The target is the STAS (sulfate transporter/antisigma-factor antagonist) protein from Magnetobacterium, or possibly one domain of it. The site considered here is mostly helical, with nonpolar side chains lying among polar and charged ones.

Target sequence: MLVNMERNKTMHRLTVDGEMTIVNAVELKKVFVDSLEGCSEVEVDLSRVSEFDSAGFQLLLALKLATQKQNKGFRVTAHSPSTTQALKLYNMKGEF

Starting binder, an 81-residue helical miniprotein: DDDMSEEELLKEILKYAKKYFKDGDPKILEKLAELLAKYLKKNGLDTKFAEIFVKLLMIDFKKDPKKIEDRIKLFASQLKQ

All structures and outcomes here are computed, with no affinity measurement behind them. Every swap is in the binder, and each mutant is built from and compared with the best design so far. At first this is the starting binder, which the model cannot place on the target with confidence.

## Mutant 1

Predicted affinity for R71->K/F75->Q goes down. Both swaps lie in helix 4: one keeps a positive charge, and the other trades an aromatic ring for a polar amide. Neither design docks reliably, so contacts cannot explain the drop. The starting binder stays.

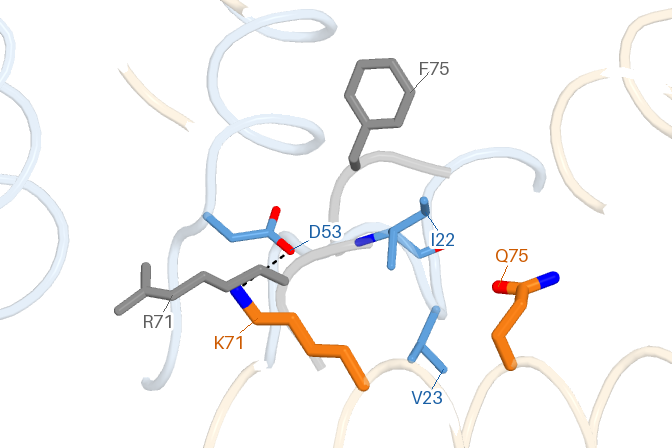
R71->K/F75->Q near target I22, V23 and D53, with the old binder laid onto the new pose; old side chains are gray, new ones orange and target residues blue. Throughout, dashed lines are the polar contacts of just the one model drawn; a bond that most other predictions lack is treated as absent in the text.

## Mutant 2

According to the structural model, L56->M/L57->F/D70->E increases binding. A defined pose appears, in which M56 in helix 3 lies against target S54, F57, Q58 and Y90. Flexible methionine plausibly suits this partly aromatic patch. The binder's F57 only grazes target Q58, while E70 in helix 4 rests on target I22. No swap can be credited alone, and all three are carried forward.

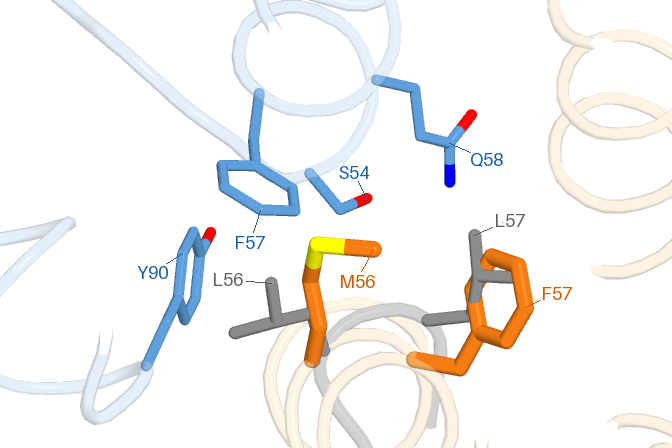
L56->M and L57->F beside target S54, F57, Q58 and Y90.

## Mutant 3

Modelled with the target, L45->E/Q81->Y seems to bind about as well as before. Loop residue 45 keeps touching target L65 and gains a salt bridge to target K69. At the binder's C-terminus, Q81 touches only target K29, whereas tyrosine also spreads over target F32, V33, L36, A62, L63 and A66 and hydrogen-bonds to the backbone of target L59. The added contacts bring no net predicted gain, and mutant 2 stays.

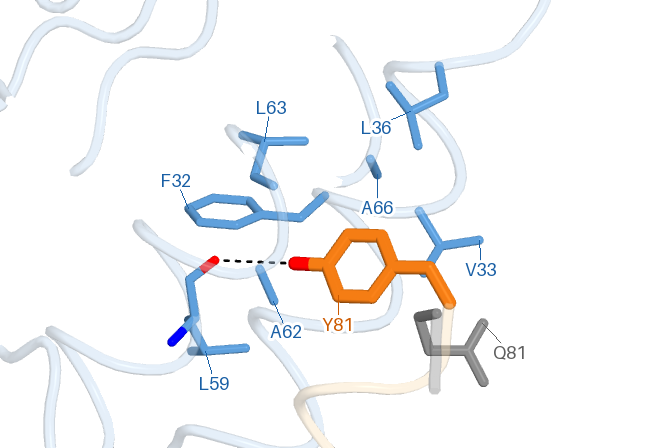
Q81->Y among target F32, V33, L36, L59, A62, L63 and A66.

## Mutant 4

Carrying D60->R/E70->Q, the binder is probably much weaker, and it loses its defined pose. D60 in helix 3 had hydrogen-bonded to both the side chain and backbone of target S54. Arginine might seem a better neighbor for the negative target D53 nearby, but it is long and cannot accept those bonds as aspartate can. That may explain the loss, although E70, on target I22, changes too. Both swaps are dropped.

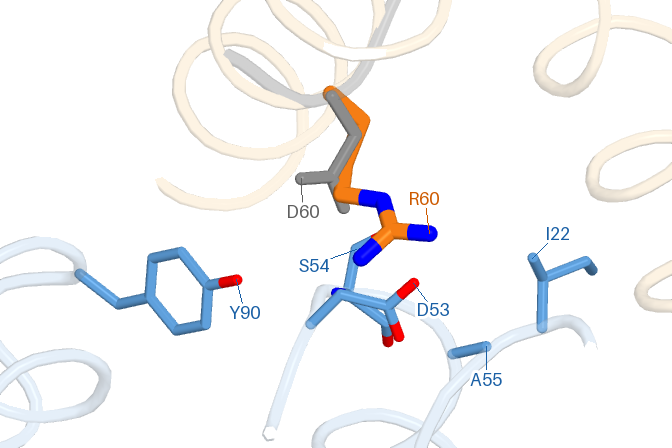
D60->R laid onto the earlier design's pose, with target I22, D53, S54, A55 and Y90.

## Mutant 5

Between the best design so far and I59->W/E70->H/Q81->Y, the prediction favors neither. Residue 59 in helix 3 shifts its contact from target Y90 to L89, and histidine takes over from glutamate against target I22. Y81 again covers the nonpolar patch around target F32 without evident benefit. Mutant 2 stays.

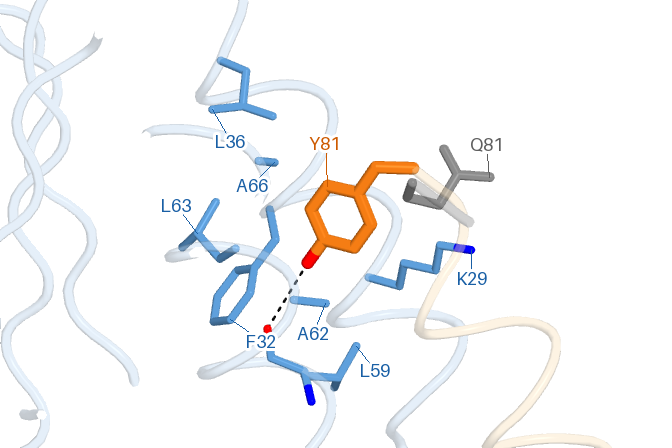
Q81->Y with target K29, F32, L36, L59, A62, L63 and A66.

## Mutant 6

Predicted affinity for M56->F/R71->P falls, and no reliable pose remains. R71 had lain on target I22, formed a salt bridge with target D53 and hydrogen-bonded to target S54. Proline can make neither polar bond and may bend helix 4. A rigid ring at 56 could also fit less well than methionine beside target F57 and Y90. Neither swap is kept.

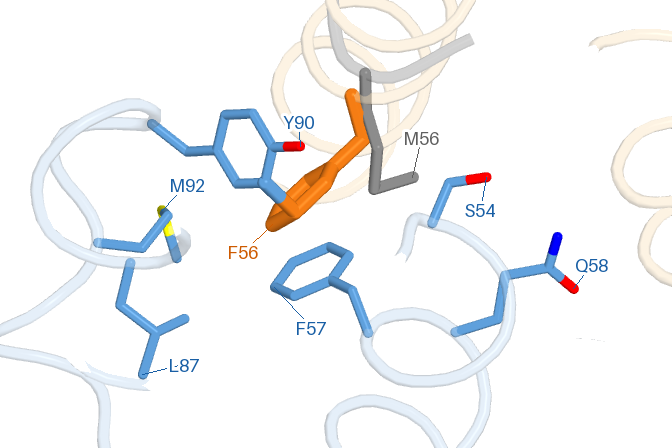
M56->F with target S54, F57, Q58, L87, Y90 and M92.

## Mutant 7

In the model, L45->Q/F49->G/R71->P greatly decreases binding and leaves the binder without a settled pose. Besides losing R71, it gives up the nonpolar contacts of L45 with target L65 and of F49 with target M92. Glycine may also loosen helix 3. The causes cannot be separated, and mutant 2 stays.

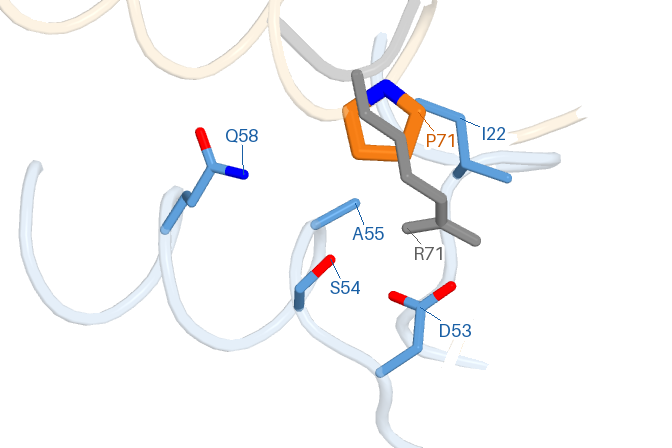
R71->P with target I22, D53, S54, A55 and Q58.

## Mutant 8

The modelled M56->P/L74->F mutant appears to be a much stronger binder. In helix 4, F74 keeps leucine's contacts with target I22, A25 and A55 and also reaches V26, suggesting that the ring fills this nonpolar patch better. P56 holds on to target S54, F57 and Y90 but leaves Q58.

Helix 3 repacks as well: binder F49 and I52 move from target M92 to target L65 and F57 respectively, and binder F57 meets target S54. Compact proline may permit this fit, though the credit belongs to the pair. Both swaps are carried forward.

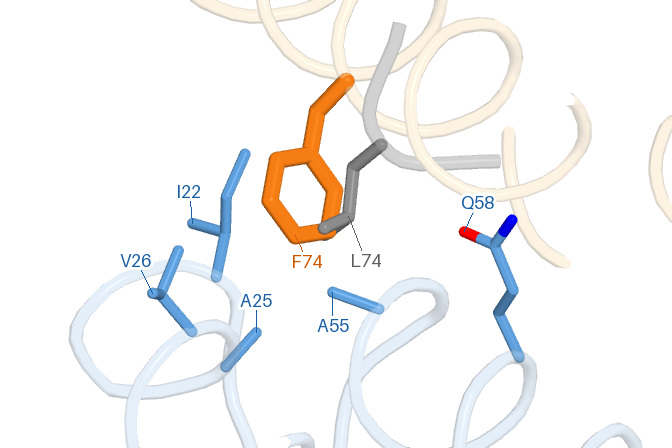
L74->F with target I22, A25, V26, A55 and Q58.

## Mutant 9

With I52->A/Q81->N, the binder is probably weaker. I52 in helix 3 had leaned on target F57, while alanine touches target M92 instead, and binder F53 also leaves target F57. The shorter N81 loses glutamine's hydrogen bond to target K29. Both positions may need their original reach, and mutant 8 stays.

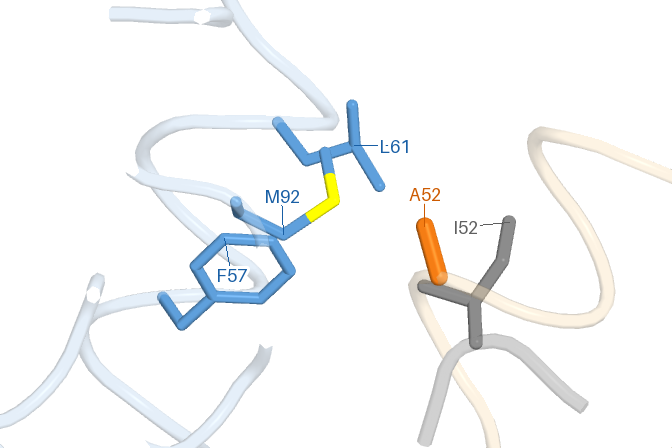
I52->A with target F57, L61 and M92.

## Mutant 10

Of the best design so far and P56->M/Q81->N, the mutant is the poorer predicted binder. Methionine touches the same target residues as proline, but binder F49, F57 and I59 lose contacts with target L65, S54 and L89 respectively. N81 again fails to bond with target K29. Either change could outweigh the contacts gained elsewhere, and both are dropped.

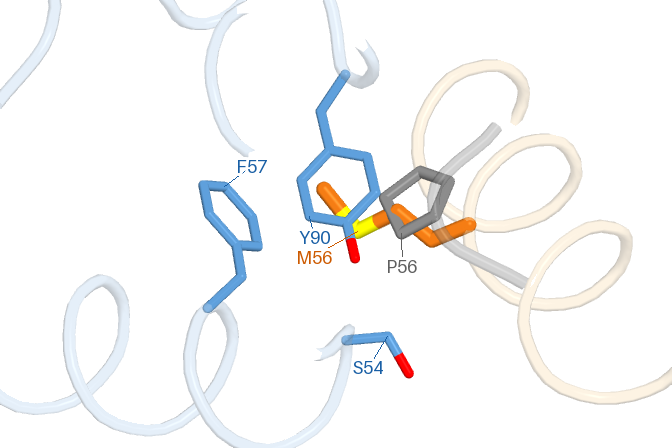
P56->M with target S54, F57 and Y90.

## Mutant 11

Predicted affinity for F53->P/F75->Y drops sharply, and the pose becomes uncertain. Binder F53 had covered target F57, Q58 and L61; proline removes that ring and may distort helix 3. F75 had rested on target Q58, with a backbone hydrogen bond to it, and an added hydroxyl might not fit there. Mutant 8 stays.

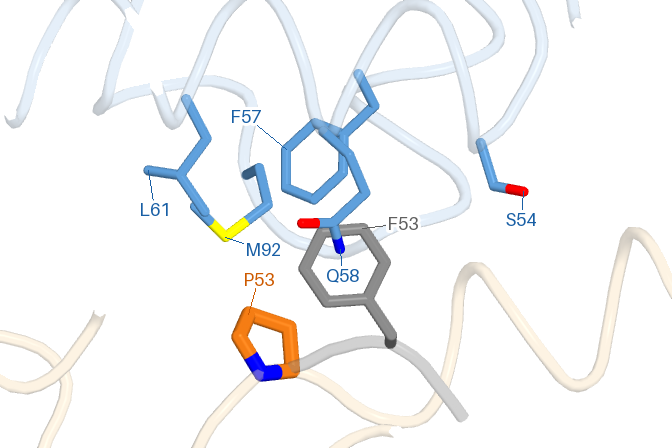
F53->P with target S54, F57, Q58, L61 and M92.

## Mutant 12

According to the structural model, F49->Y/I59->A greatly increases binding. Yet both helix 3 positions now touch the target less. F49 had packed against target L65, and Y49 only brushes L61 and L65. I59 had lain on target L89 and Y90, and A59 just skims Y90.

The gains are elsewhere, as binder I52 reaches target M92 and binder K55 settles on target Y90. Helix 3 may seat better, though the contacts do not fully explain so large a change. Both swaps are carried forward.

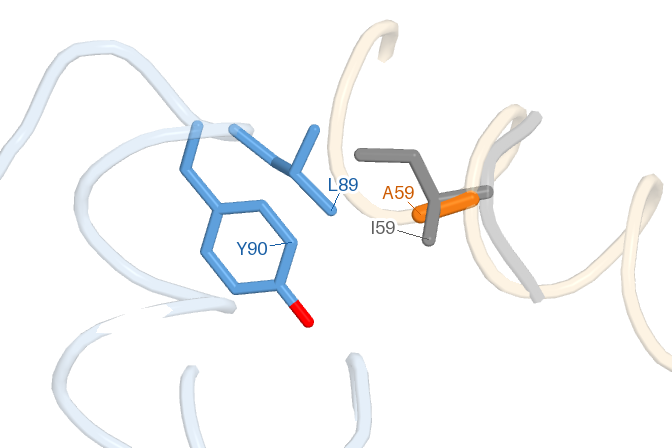
I59->A beside target L89 and Y90.

## Mutant 13

In the modelled complex, E70->A/K80->D looks much weaker. Neither helix 4 residue has a persistent target contact beforehand, and afterward A70 merely grazes target I22. However, binder I52 loses target M92 and binder F74 loses target V26. The effect seems indirect, perhaps through altered charge along the helix. Mutant 12 stays.

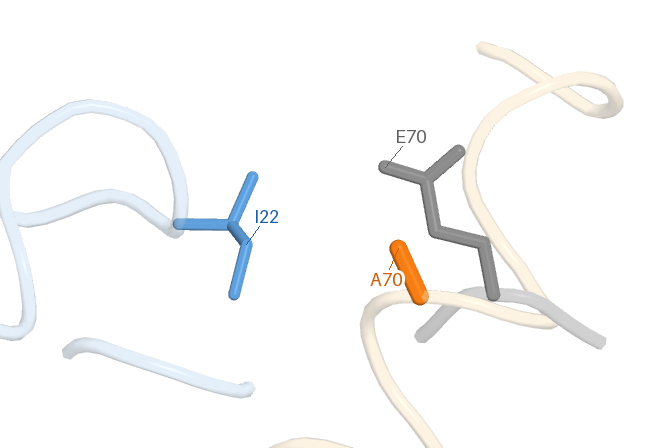
E70->A near target I22.

## Mutant 14

Carrying P56->M/D64->E/E70->A, the binder is probably far weaker. M56 adds target Q58 to proline's contacts, while loop residue 64 and residue 70 make no lasting ones. The pose shifts, parting binder K55 from target Y90 and binder F57 from target S54, and breaking the backbone bond from binder F75 to target Q58. The extra reach at 56 may disturb the wider fit, but it is not tested alone. All three swaps are dropped.

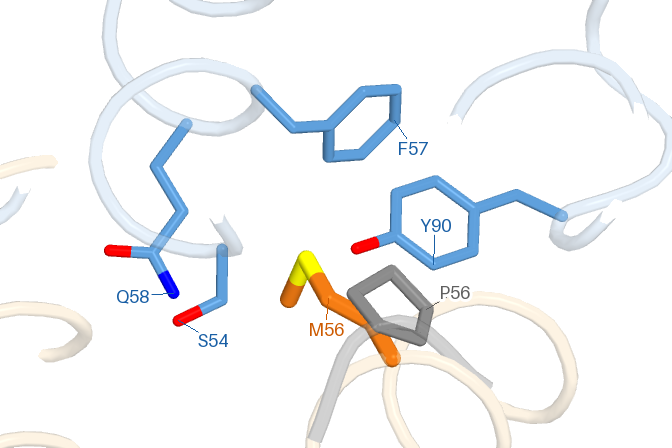
P56->M with target S54, F57, Q58 and Y90.

## Mutant 15

Between the best design so far and E30->K/L79->F, the prediction strongly favors the former. Residue 30 in helix 2 has no regular target contact with either charge. In helix 4, L79 only grazes target Q58, whereas phenylalanine presses on Q58 and A62. Binder K55, F57 and F75 lose the same interactions as in mutant 14, so the ring may wedge the surfaces apart. Mutant 12 stays.

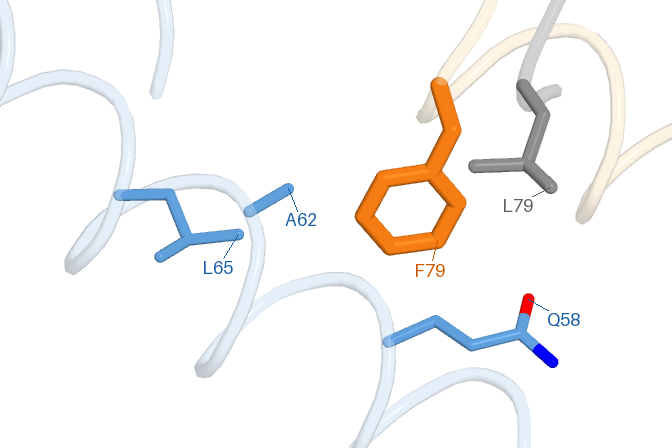
L79->F with target Q58, A62 and L65.

## Mutant 16

Predicted affinity for P56->M/L79->F falls steeply. M56 keeps proline's partners, and F79 lies on target Q58, L61 and A62. Binder K63 gains a salt bridge to target E51, but hydrogen bonds are lost between binder F75 and target Q58, and between binder Q81 and target K29. The first of these breaks in both F79 mutants, which is consistent with crowding. Neither swap is kept.

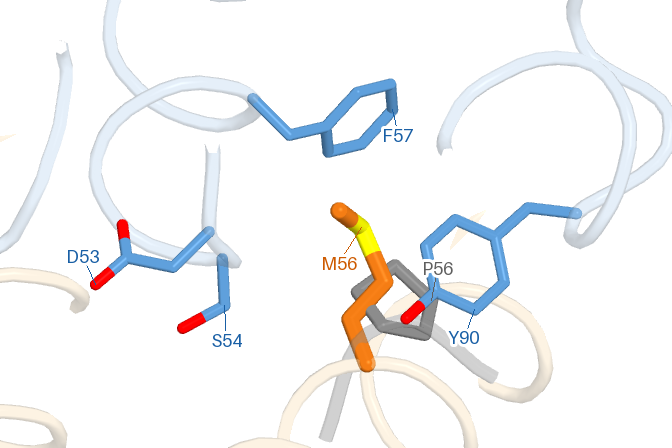
P56->M with target D53, S54, F57 and Y90.

## Mutant 17

The model indicates that F53->E/F74->Y greatly decreases binding, leaving no dependable pose. Glutamate puts a charge where a ring had covered target F57, Q58 and L61. Tyrosine brings a hydroxyl to the nonpolar patch of target I22, A25, V26 and A55. Burying either polar group could be costly, and both swaps are dropped.

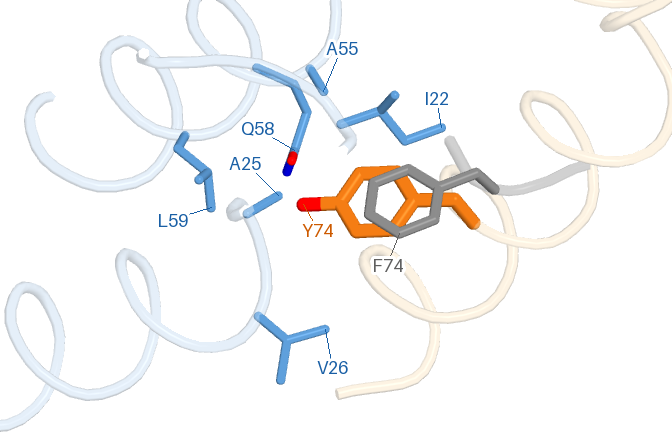
F74->Y with target I22, A25, V26, A55, Q58 and L59.

## The resulting design

Mutant 12 is the best overall, with a confidently modelled interface and far better predicted binding than the start. It carries F49->Y/L56->P/L57->F/I59->A/D70->E/L74->F.

Final sequence: DDDMSEEELLKEILKYAKKYFKDGDPKILEKLAELLAKYLKKNGLDTKYAEIFVKPFMADFKKDPKKIEERIKFFASQLKQ

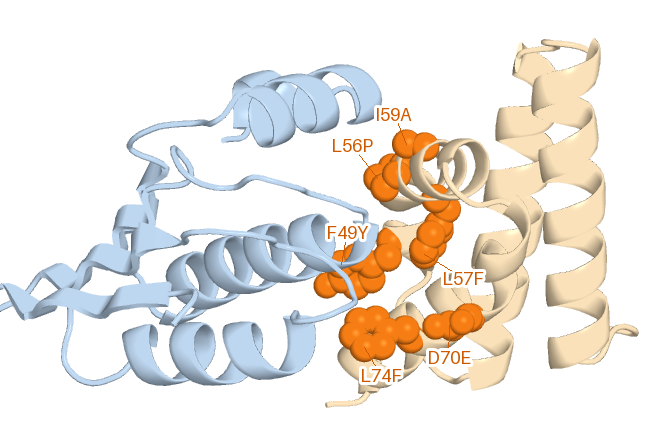
The whole final complex, with the target pale blue, the binder pale orange and side chains that differ from the start as orange spheres.

## What the target wants

The predictions favor two helices presenting nonpolar side chains, though no swap was tested alone. In helix 3, binder I52, F53 and compact P56 gather around target F57, while binder P56 and K55 meet target Y90. Y49 and a small A59 are favored together despite their light contacts. In helix 4, F74 covers target I22, A25, V26 and A55, and F75 rests on target Q58.

The favored polar contacts are a short, acidic binder D60 bonded to target S54, a positive binder R71 paired with target D53, and binder Q78 and Q81 reaching target K29.

The predictions argue against proline at binder positions 53 or 71, polar groups at 53, 74 or 75, and arginine at 60. They also disfavor shortening 52, 70 or 81, a ring at 79, and a return to methionine at 56. Extra contacts, such as those of tyrosine at 81, do not by themselves improve predicted binding.